The target is a probable nicotinate-nucleotide pyrophosphorylase (carboxylating) from Pseudomonadota.

Target sequence: MISQLKDTIYSNVYHSLQEDMVADDITAALIPPERQAIARVICRENATICGRLWFDEVFHQLDPSIQLNWQVKEGERVLPNQEIVQLKGCARNLLTGERCALNFLQTLSGTASISAYYTNLVKDLPVKLLDTRKTLPGLRLAQKYAVKIGGCFNHRLGLHDAFLIKENHIAACGGIKESVATARAIAPNKPIEMEVESIEEFREAKAAGVDTVMLDNFSLTTLRETVLLNKSLGGKSLWLEASGGITEKNLLTIAATGVDYISIGALTKNCKAVDLSMGFIKAK

Starting minibinder sequence: HSEESSRRREKQLRRRIRRLREKIFEALEEALDMEDAMERRRRRRGRNDDDDEDERDFLRDRRQIRELIEKLEEELLDAQDELNRLRRRRRH

Modelled complex:
């Protein structure tokens, strides 16, 4: 995991700087090359700050002599008009890196903030809120990191990480039993989750020995029934995950059914960048 | 002489800040990996097959990493403050 997060931060930042053509910032050339400045970043709304590592990496790749004095911790909640970091160094390089650095901090803080909002809605319930693979292209690991910073949990990181067996996989394998047996043979230590569309399929999945069942777009009545059935049947009690159509309006009602997990595409798909700005406080 | 000594101290502080950043990063990754591994063991173990010893070990280790991160973050802020004070003196 250490090399994977470090490598993704490096790659994300490298490609963002290349996209912005930072070697050819013609507007920064207006400023004398020896000019030094102090800049600050202000958050203009309530937010959970996330993305310090990406922000730092932007300036590290541009000019490692730039100094960053963070005044908030990763995951810290901040108020409108709060200063979160001061930067000191070459004025040209501060301006050249500004947008790329803010883009990461704004976007990841957005994901952490929505995750913290949902976490707070269910703080008195034992349910765990999961992200999905509905991430911004190229930012999978960054967004899943921000989800955890906000207090939610990660579903599988990608297709390699765990089995999620769906109707088409079942048909191609020749049935639920066959698909589970094959999955155990391929990777005995990987969790098996099966998506079911009815209580009948739930019973088959339970008999086949899966670890988790995804209850996709189940009604509240059917969710409650499945929770009770899971408790009353003998054998292995399964983890239950509710999925599909989850919003802030229905979250508490679904959480109250007794499911163990709720997956929420909105944590990563519904991207709202936090309103940040950087400005010079001293230039010399 | 005084200028040279100040520049050497500044270079030392920048190197320390870099190393502290690396240590915080490593501790954060370890904490995230430990949480993922605990959750994966829990899901594979089943709802009714609890492991209280595993849970106690996890909670203890998580607390230790959180305390380490807090200590490292305090050291980083202190080093940054010292660097800022040193640079203010040079500008006058």
């Amino acid at each position: 995991m250490i090399s994977q997060l470090k490598d993704t931060i490096y790659s994300n930042v490298y490609h963002s700087l290349q996209e912005d053509m930072v070697a050819d910032d013609i507007t920064a050339a207006l400023i004398p090359p020896e000019r030094q400045a102090i800049a600050r970043v202000i958050c203009r709304e309530n937010a959970t700050i996330c993305g310090r590592l990406w922000f730092d990496e932007v300036f590290h790749q541009l000019d490692p002599s730039i100094q960053l004095n963070w005044q908030v911790k990763e995951g810290e909640r901040v108020l409108p008009n709060q200063e979160i970091v001061q930067l000191k160094g070459c004025a040209r390089n501060l301006l050249t890196g500004e947008r790329c650095a803010l883009n990461f901090l704004q976007t990841l803080s957005g994901t952490a903030s929505i995750s913290a909002y949902y976490t707070n809605l269910v703080k008195d319930l034992p349910v765990k809120l999961l992200d999905t693979r509905k991430t911004l292209p190229g930012l999978r690991l960054a967004q899943k990191y921000a989800v955890k910073i906000g207090g939610c949990f990660n579903h599988r990181l990608g297709l390699h990480d765990a089995f999620l067996i769906k109707e088409n996989h079942i048909a191609a394998c020749g049935g639920i039993k066959e698909s589970v047996a094959t999955a155990r043979a391929i990777a005995p230590n990987k969790p098996i989750e099966m998506e079911v569309e009815s209580i009948e399929e739930f019973r088959e999945a339970k008999a086949a020995g899966v670890d988790t069942v995804m209850l996709d777009n189940f009604s509240l009545t059917t969710l409650r029934e499945t929770v009770l059935l899971n408790k009353s049947l003998g054998g292995k009690s399964l983890w239950l995950e509710a999925s599909g159509g989850i919003t802030e309006k229905n979250l508490l009602t679904i959480a109250a059914t007794g499911v163990d997990y709720i997956s929420i595409g909105a944590l990563t798909k519904n991207c709202k960048a936090v309103d940040l700005s950087m400005g010079f406080i001293k230039a010399k | 002489h005084s200028e040279e000594s100040s520049r050497r101290r500044e270079k030392q502080l920048r190197r320390r800040i870099r190393r502290l950043r690396e240590k915080i990063f490593e501790a954060l990754e370890e904490a995230l990996d430990m949480e993922d591994a605990m959750e994966r063991r829990r899901r594979r173990r089943g709802r009714n097959d609890d492991d209280d010893e595993d849970e106690r070990d996890f909670l203890r280790d998580r607390r230790q990493i959180r305390e380490l991160i807090e200590k490292l973050e305090e050291e980083l802020l202190d080093a940054q403050d010292e660097l800022n004070r040193l640079r203010r003196r040079r500008r006058h």

Every structure and binding outcome here is a computed prediction, not a measurement.

## Trial 1: F25W and D33E

The binder variant with F25W and D33E, both in helix 1, is predicted to keep its affinity. Binder F25 rests against target L5, K6, I9 and L53. The larger tryptophan keeps K6 and I9 but trades the two leucines for target E57. Binder D33 only grazes target M1 and I2, while the longer glutamate settles against I2. Elsewhere, binder R21 gains a salt bridge to target E57, and binder L83 loses touch with target Q67. Gains and losses may cancel, and the starting design remains the current lead.

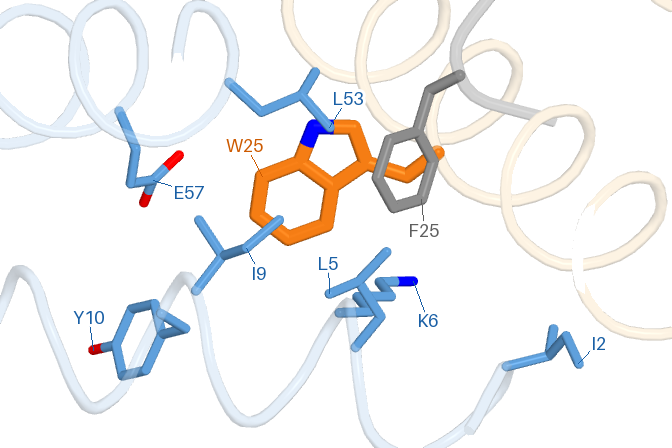
F25W, with the old side chain in gray, the new one in orange, and target residues including L5, K6, I9, L53 and E57 in blue. Here and below, any dashes link polar atoms that lie close in one sampled model; some don't hold up in repeat predictions, and the text doesn't count them.

## Trial 2: R18Y

If R18Y is made in helix 1, the binder is expected to bind about equally well. The arginine has no steady partner, whereas the tyrosine lies against target H60. Aromatic rings can pair favorably with histidine, but an added contact need not bring a net gain. The mutation is not kept.

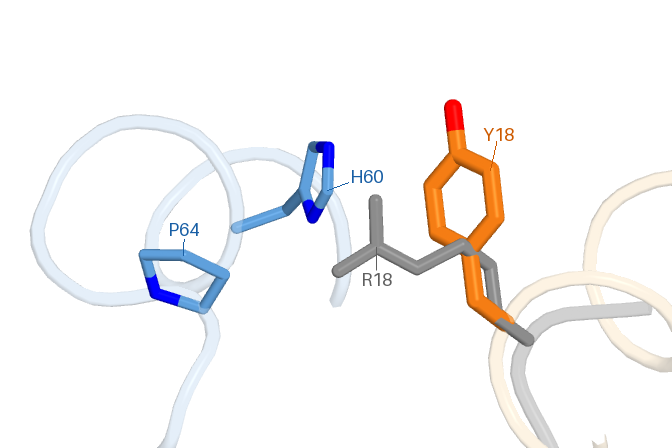
R18Y beside target H60 and P64.

## Trial 3: R44Q

With R44Q at the end of helix 1, predicted binding stays about the same. Binder R44 forms a salt bridge with target D211, hydrogen-bonds to the P188 backbone and touches P191, but it also sits near the positive R184 and K236. Glutamine merely brushes target N189, and binder E29 loses its packing against target L5. Giving up attraction and repulsion together may explain the tie. R44 stays.

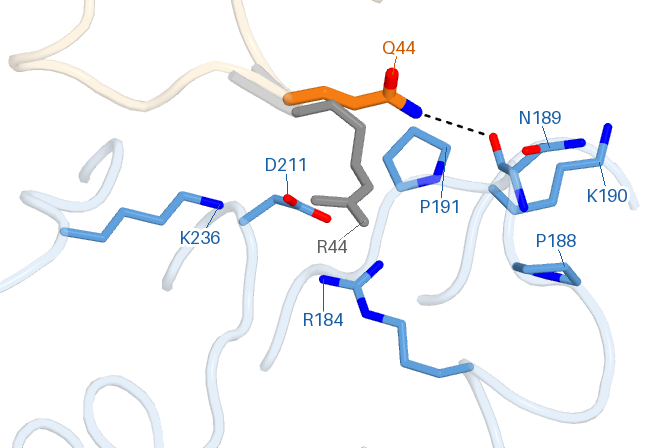
R44Q among target R184, P188, N189, P191, D211 and K236.

## Trial 4: N48I

The binder with N48I, in the loop between its helices, is predicted to underperform the current lead. The asparagine rests against target S237. The variant cannot be placed reliably on the target, so there are no new contacts to explain the loss. A branched, nonpolar side chain may suit this loop poorly, since asparagine can adopt backbone shapes that isoleucine resists. N48 stays.

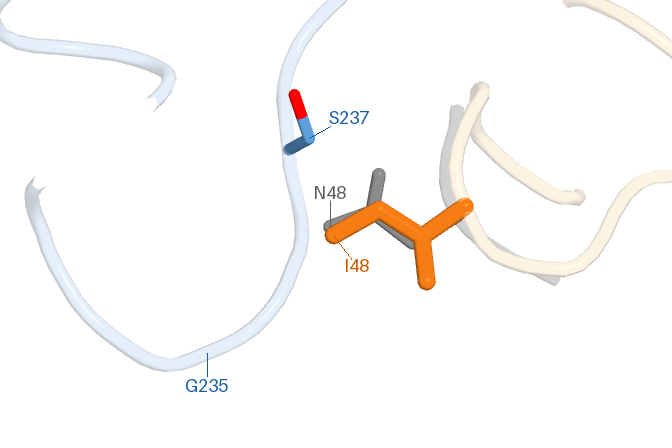
N48I near target G235 and S237.

## Trial 5: L32I and R47I

Under L32I in helix 1 and R47I in the loop, modelled binding is impaired. Binder L32 sits against target Y145 and K148. Binder R47 lies along target S237, L238, W239 and D260, hydrogen-bonding to S237 and the L238 backbone and forming a salt bridge with D260. Again, the variant has no dependable bound arrangement. An isoleucine side chain cannot supply arginine's polar interactions, which is a plausible cause, but either mutation could be responsible. Both are dropped.

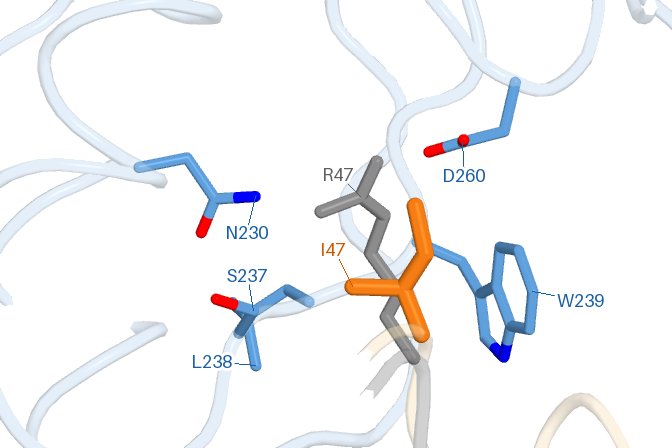
R47I with target S237, L238, W239 and D260.

## Trial 6: E29A

Compared with the current lead, the helix 1 variant E29A is predicted to bind better. Binder E29 touches target I2 and L5 and hydrogen-bonds to the L5 backbone, while alanine keeps only I2. Elsewhere, binder R18 now meets target H60, and binder R21 contacts target L68 and hydrogen-bonds to its backbone. Removing a long, charged side chain from beside nonpolar residues may let the helix seat more comfortably. E29A is carried forward.

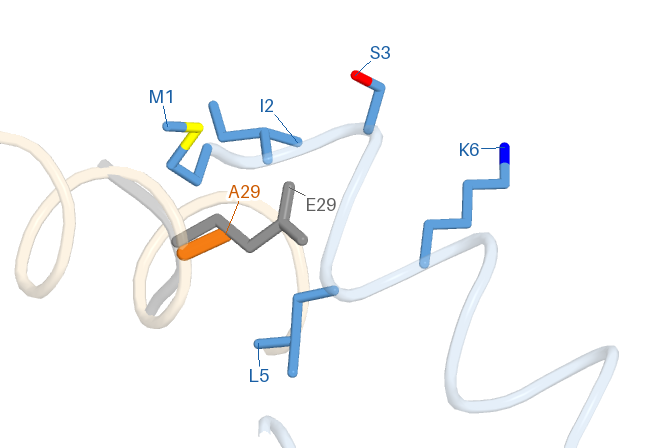
E29A beside target M1, I2, L5 and K6.

## Trial 7: E35Q and R87S

The variant with E35Q in helix 1 and R87S in helix 2 gains predicted affinity. Binder position 35 exchanges a salt bridge with target K148 for packing against F153, a nonpolar neighbor that may prefer a neutral amide. Binder R87 touches and hydrogen-bonds to target Q67, whereas serine only skims K88. Binder L28 also reaches target Y145 and binder E39 reaches F153, while binder D33 loses a hydrogen bond to the target I2 backbone. Neither mutation can be credited alone, and both join the current lead.

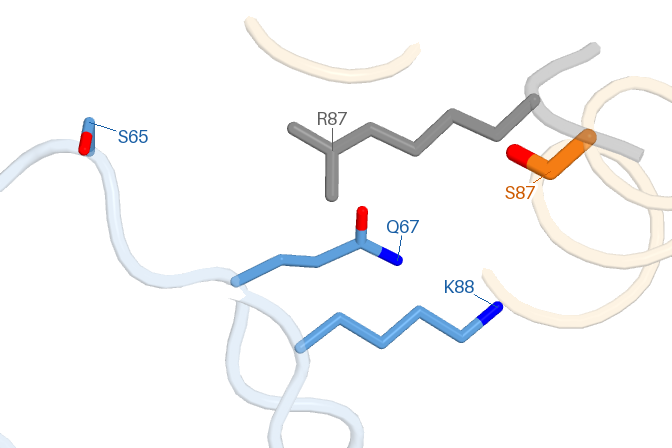
R87S near target S65, Q67 and K88.

## Trial 8: R43A

If R43A is made in helix 1, the binder is predicted to bind about as well as before. In the current lead, R43 makes only glancing contacts with target residues such as L130, W239 and Y261, so there may be little to lose. Alanine rests on target P191. Meanwhile, binder Q80 gains a hydrogen bond to target N69, and binder N84 loses its bonds to N69 and K88. R43 stays.

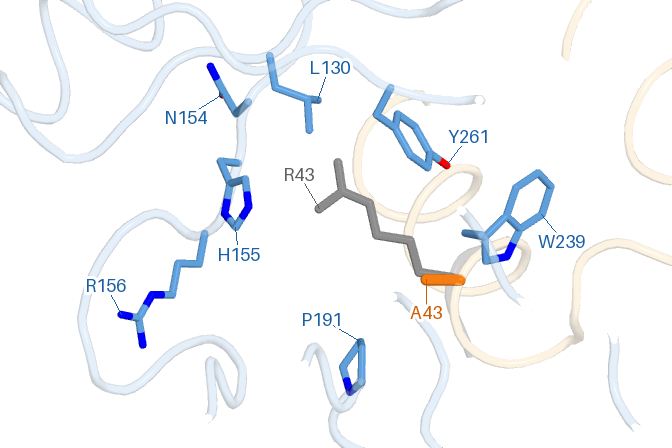
R43A among target L130, N154, P191, W239 and Y261.

## Trial 9: L32F

With L32F in helix 1, the binder is expected to bind the target better. Phenylalanine keeps leucine's contacts with target Y145 and K148 and extends to I149. Its broad ring probably covers more of this patch, where even lysine offers a nonpolar stem. Binder R18 also gains a hydrogen bond to target H60, and binder R21 packs against target D56. The hydrogen bonds of binder Q80 and N84 shift as in trial 8, so that shift alone is unlikely to explain the gain. L32F is carried forward.

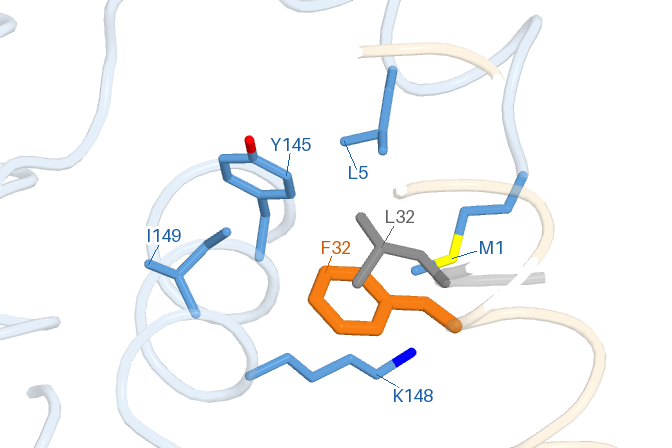
L32F beside target Y145, K148 and I149.

## Trial 10: A29G

The binder with A29G in helix 1 matches the current lead in predicted binding. Without the alanine methyl group, contact with target I2 becomes faint, but binder F25 picks up I2 and binder R43 hydrogen-bonds to target Y261. This suggests that the gain in trial 6 owes more to removing glutamate than to adding alanine. A29 stays.

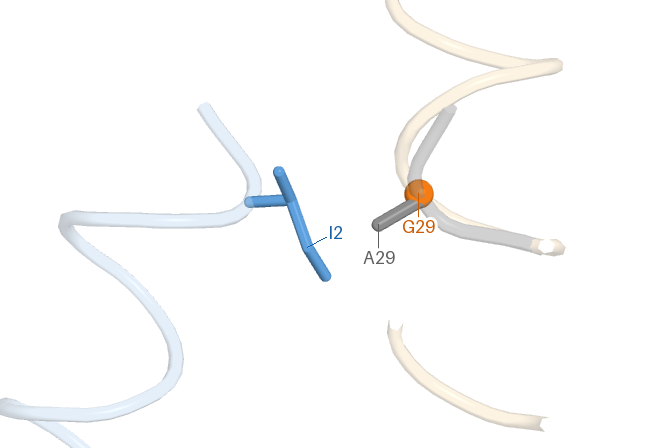
A29G next to target I2.

## Trial 11: R21L

Under R21L in helix 1, computed binding is improved. Binder R21 lies against target D56, forms a salt bridge with it and hydrogen-bonds to the L68 backbone. Leucine gives up both polar interactions, still touches D56 and reaches target W70, a natural partner for a nonpolar side chain. Binder R18 takes over the D56 salt bridge while losing its hydrogen bond to H60, so the target's charge may remain satisfied.

Further away, binder R14 and F25 gain contacts with target S65 and W54, respectively. Binder E39 leaves target F153, and binder R42 loses a hydrogen bond to target Y261. R21L joins the current lead.

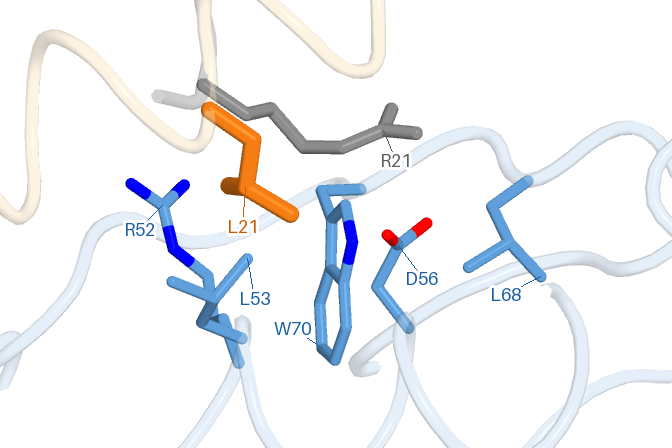
R21L with target D56, L68 and W70.

## Trial 12: E73D and N84M

Set against the current lead, the helix 2 variant with E73D and N84M is predicted to bind equivalently. The shorter aspartate preserves the salt bridge to target R52 and the contact with K73. Binder N84 hardly reaches target Q67 and N69, and methionine only grazes N69. The nearly unchanged contacts fit the tie, and neither mutation is kept.

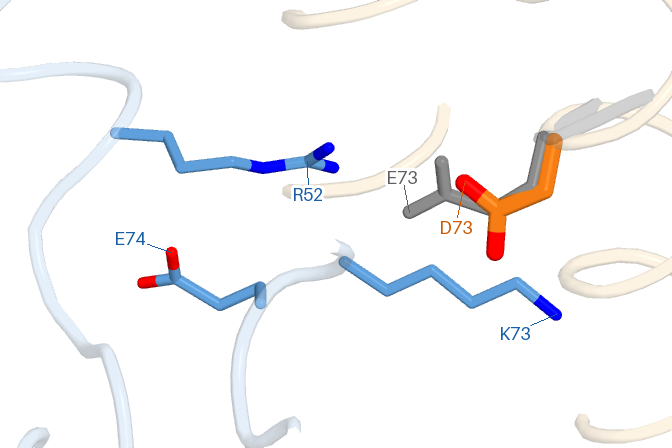
E73D near target R52, K73 and E74.

## Trial 13: R44A

The R44A variant, altered at the end of helix 1, keeps its predicted affinity. Alanine has no steady partner, losing arginine's bonds to target D211 and P188 but escaping the like charges of R184 and K236. Target Y261 now hydrogen-bonds to binder R42 instead of E39. As with R44Q, the arginine appears to contribute little overall. The current lead is unchanged.

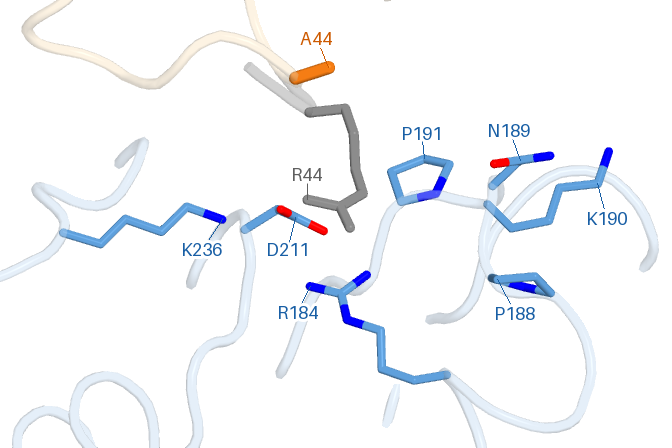
R44A among target R184, P188, D211 and K236.

## Trial 14: Q80E

If Q80E is made in helix 2, the binder is predicted to bind worse. Both residues touch target N69 and hydrogen-bond to the W70 backbone, but only glutamine also hydrogen-bonds to N69. Glutamate has a similar shape, yet it lacks the amide's hydrogen-bond donor and adds a charge that is costly to shield from water. Either difference could account for the loss. Q80 stays.

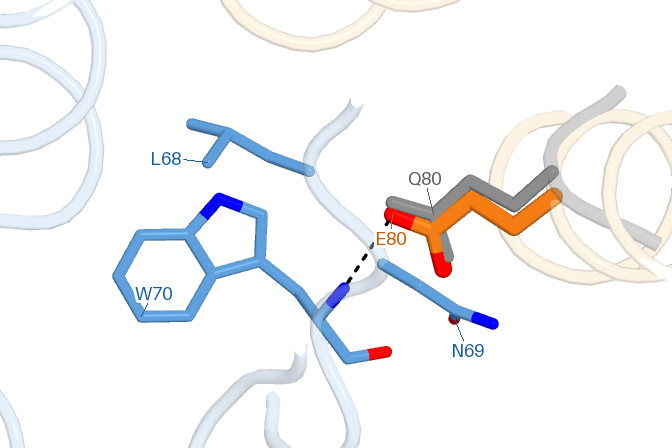
Q80E beside target L68, N69 and W70.

## What the predictions favor

The best design overall comes from trial 11 and carries R21L, E29A, L32F, E35Q and R87S. Its predicted binding is far better than that of the starting design, and its interface is modelled with confidence.

Final sequence: HSEESSRRREKQLRRRIRRLLEKIFEALAEAFDMQDAMERRRRRRGRNDDDDEDERDFLRDRRQIRELIEKLEEELLDAQDELNRLSRRRRH

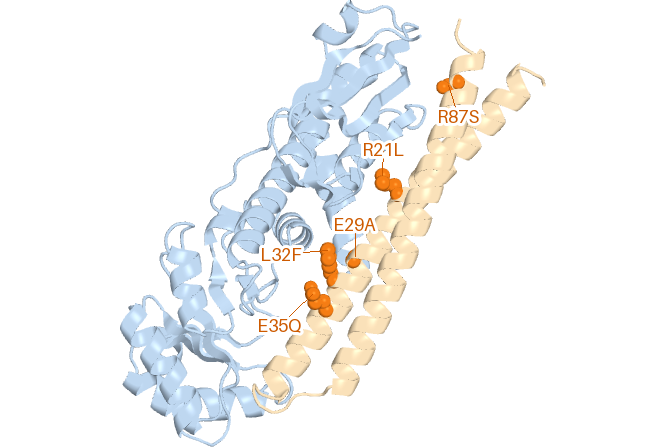
The final complex, with the target in pale blue, the binder in pale orange and the side chains that differ from the start as orange spheres.

Along binder helix 1, the predictions favor nonpolar side chains: leucine at 21 against target W70, and phenylalanine at 32 against Y145, K148 and I149. Between them, binder F25 covers the target patch around L5, I9, L53 and W54, where tryptophan, tested alongside D33E, brings no gain. Position 29 does better with alanine or glycine than with glutamate. Glutamine at 35 and serine at 87 are favored as a pair.

Polar contacts surround this core. Binder R18, E26, D36, E39 and R40 form salt bridges, though their presence does not show that each is needed. Position 73 accepts either acidic residue opposite target R52, and positions 43 and 44 each tolerate alanine.

The predictions favor keeping a neutral amide at binder position 80 and avoiding glutamate there. They also argue against isoleucine in the binder loop: keep N48 beside target S237 and, on the less certain evidence of a double mutation, R47 against W239 and D260.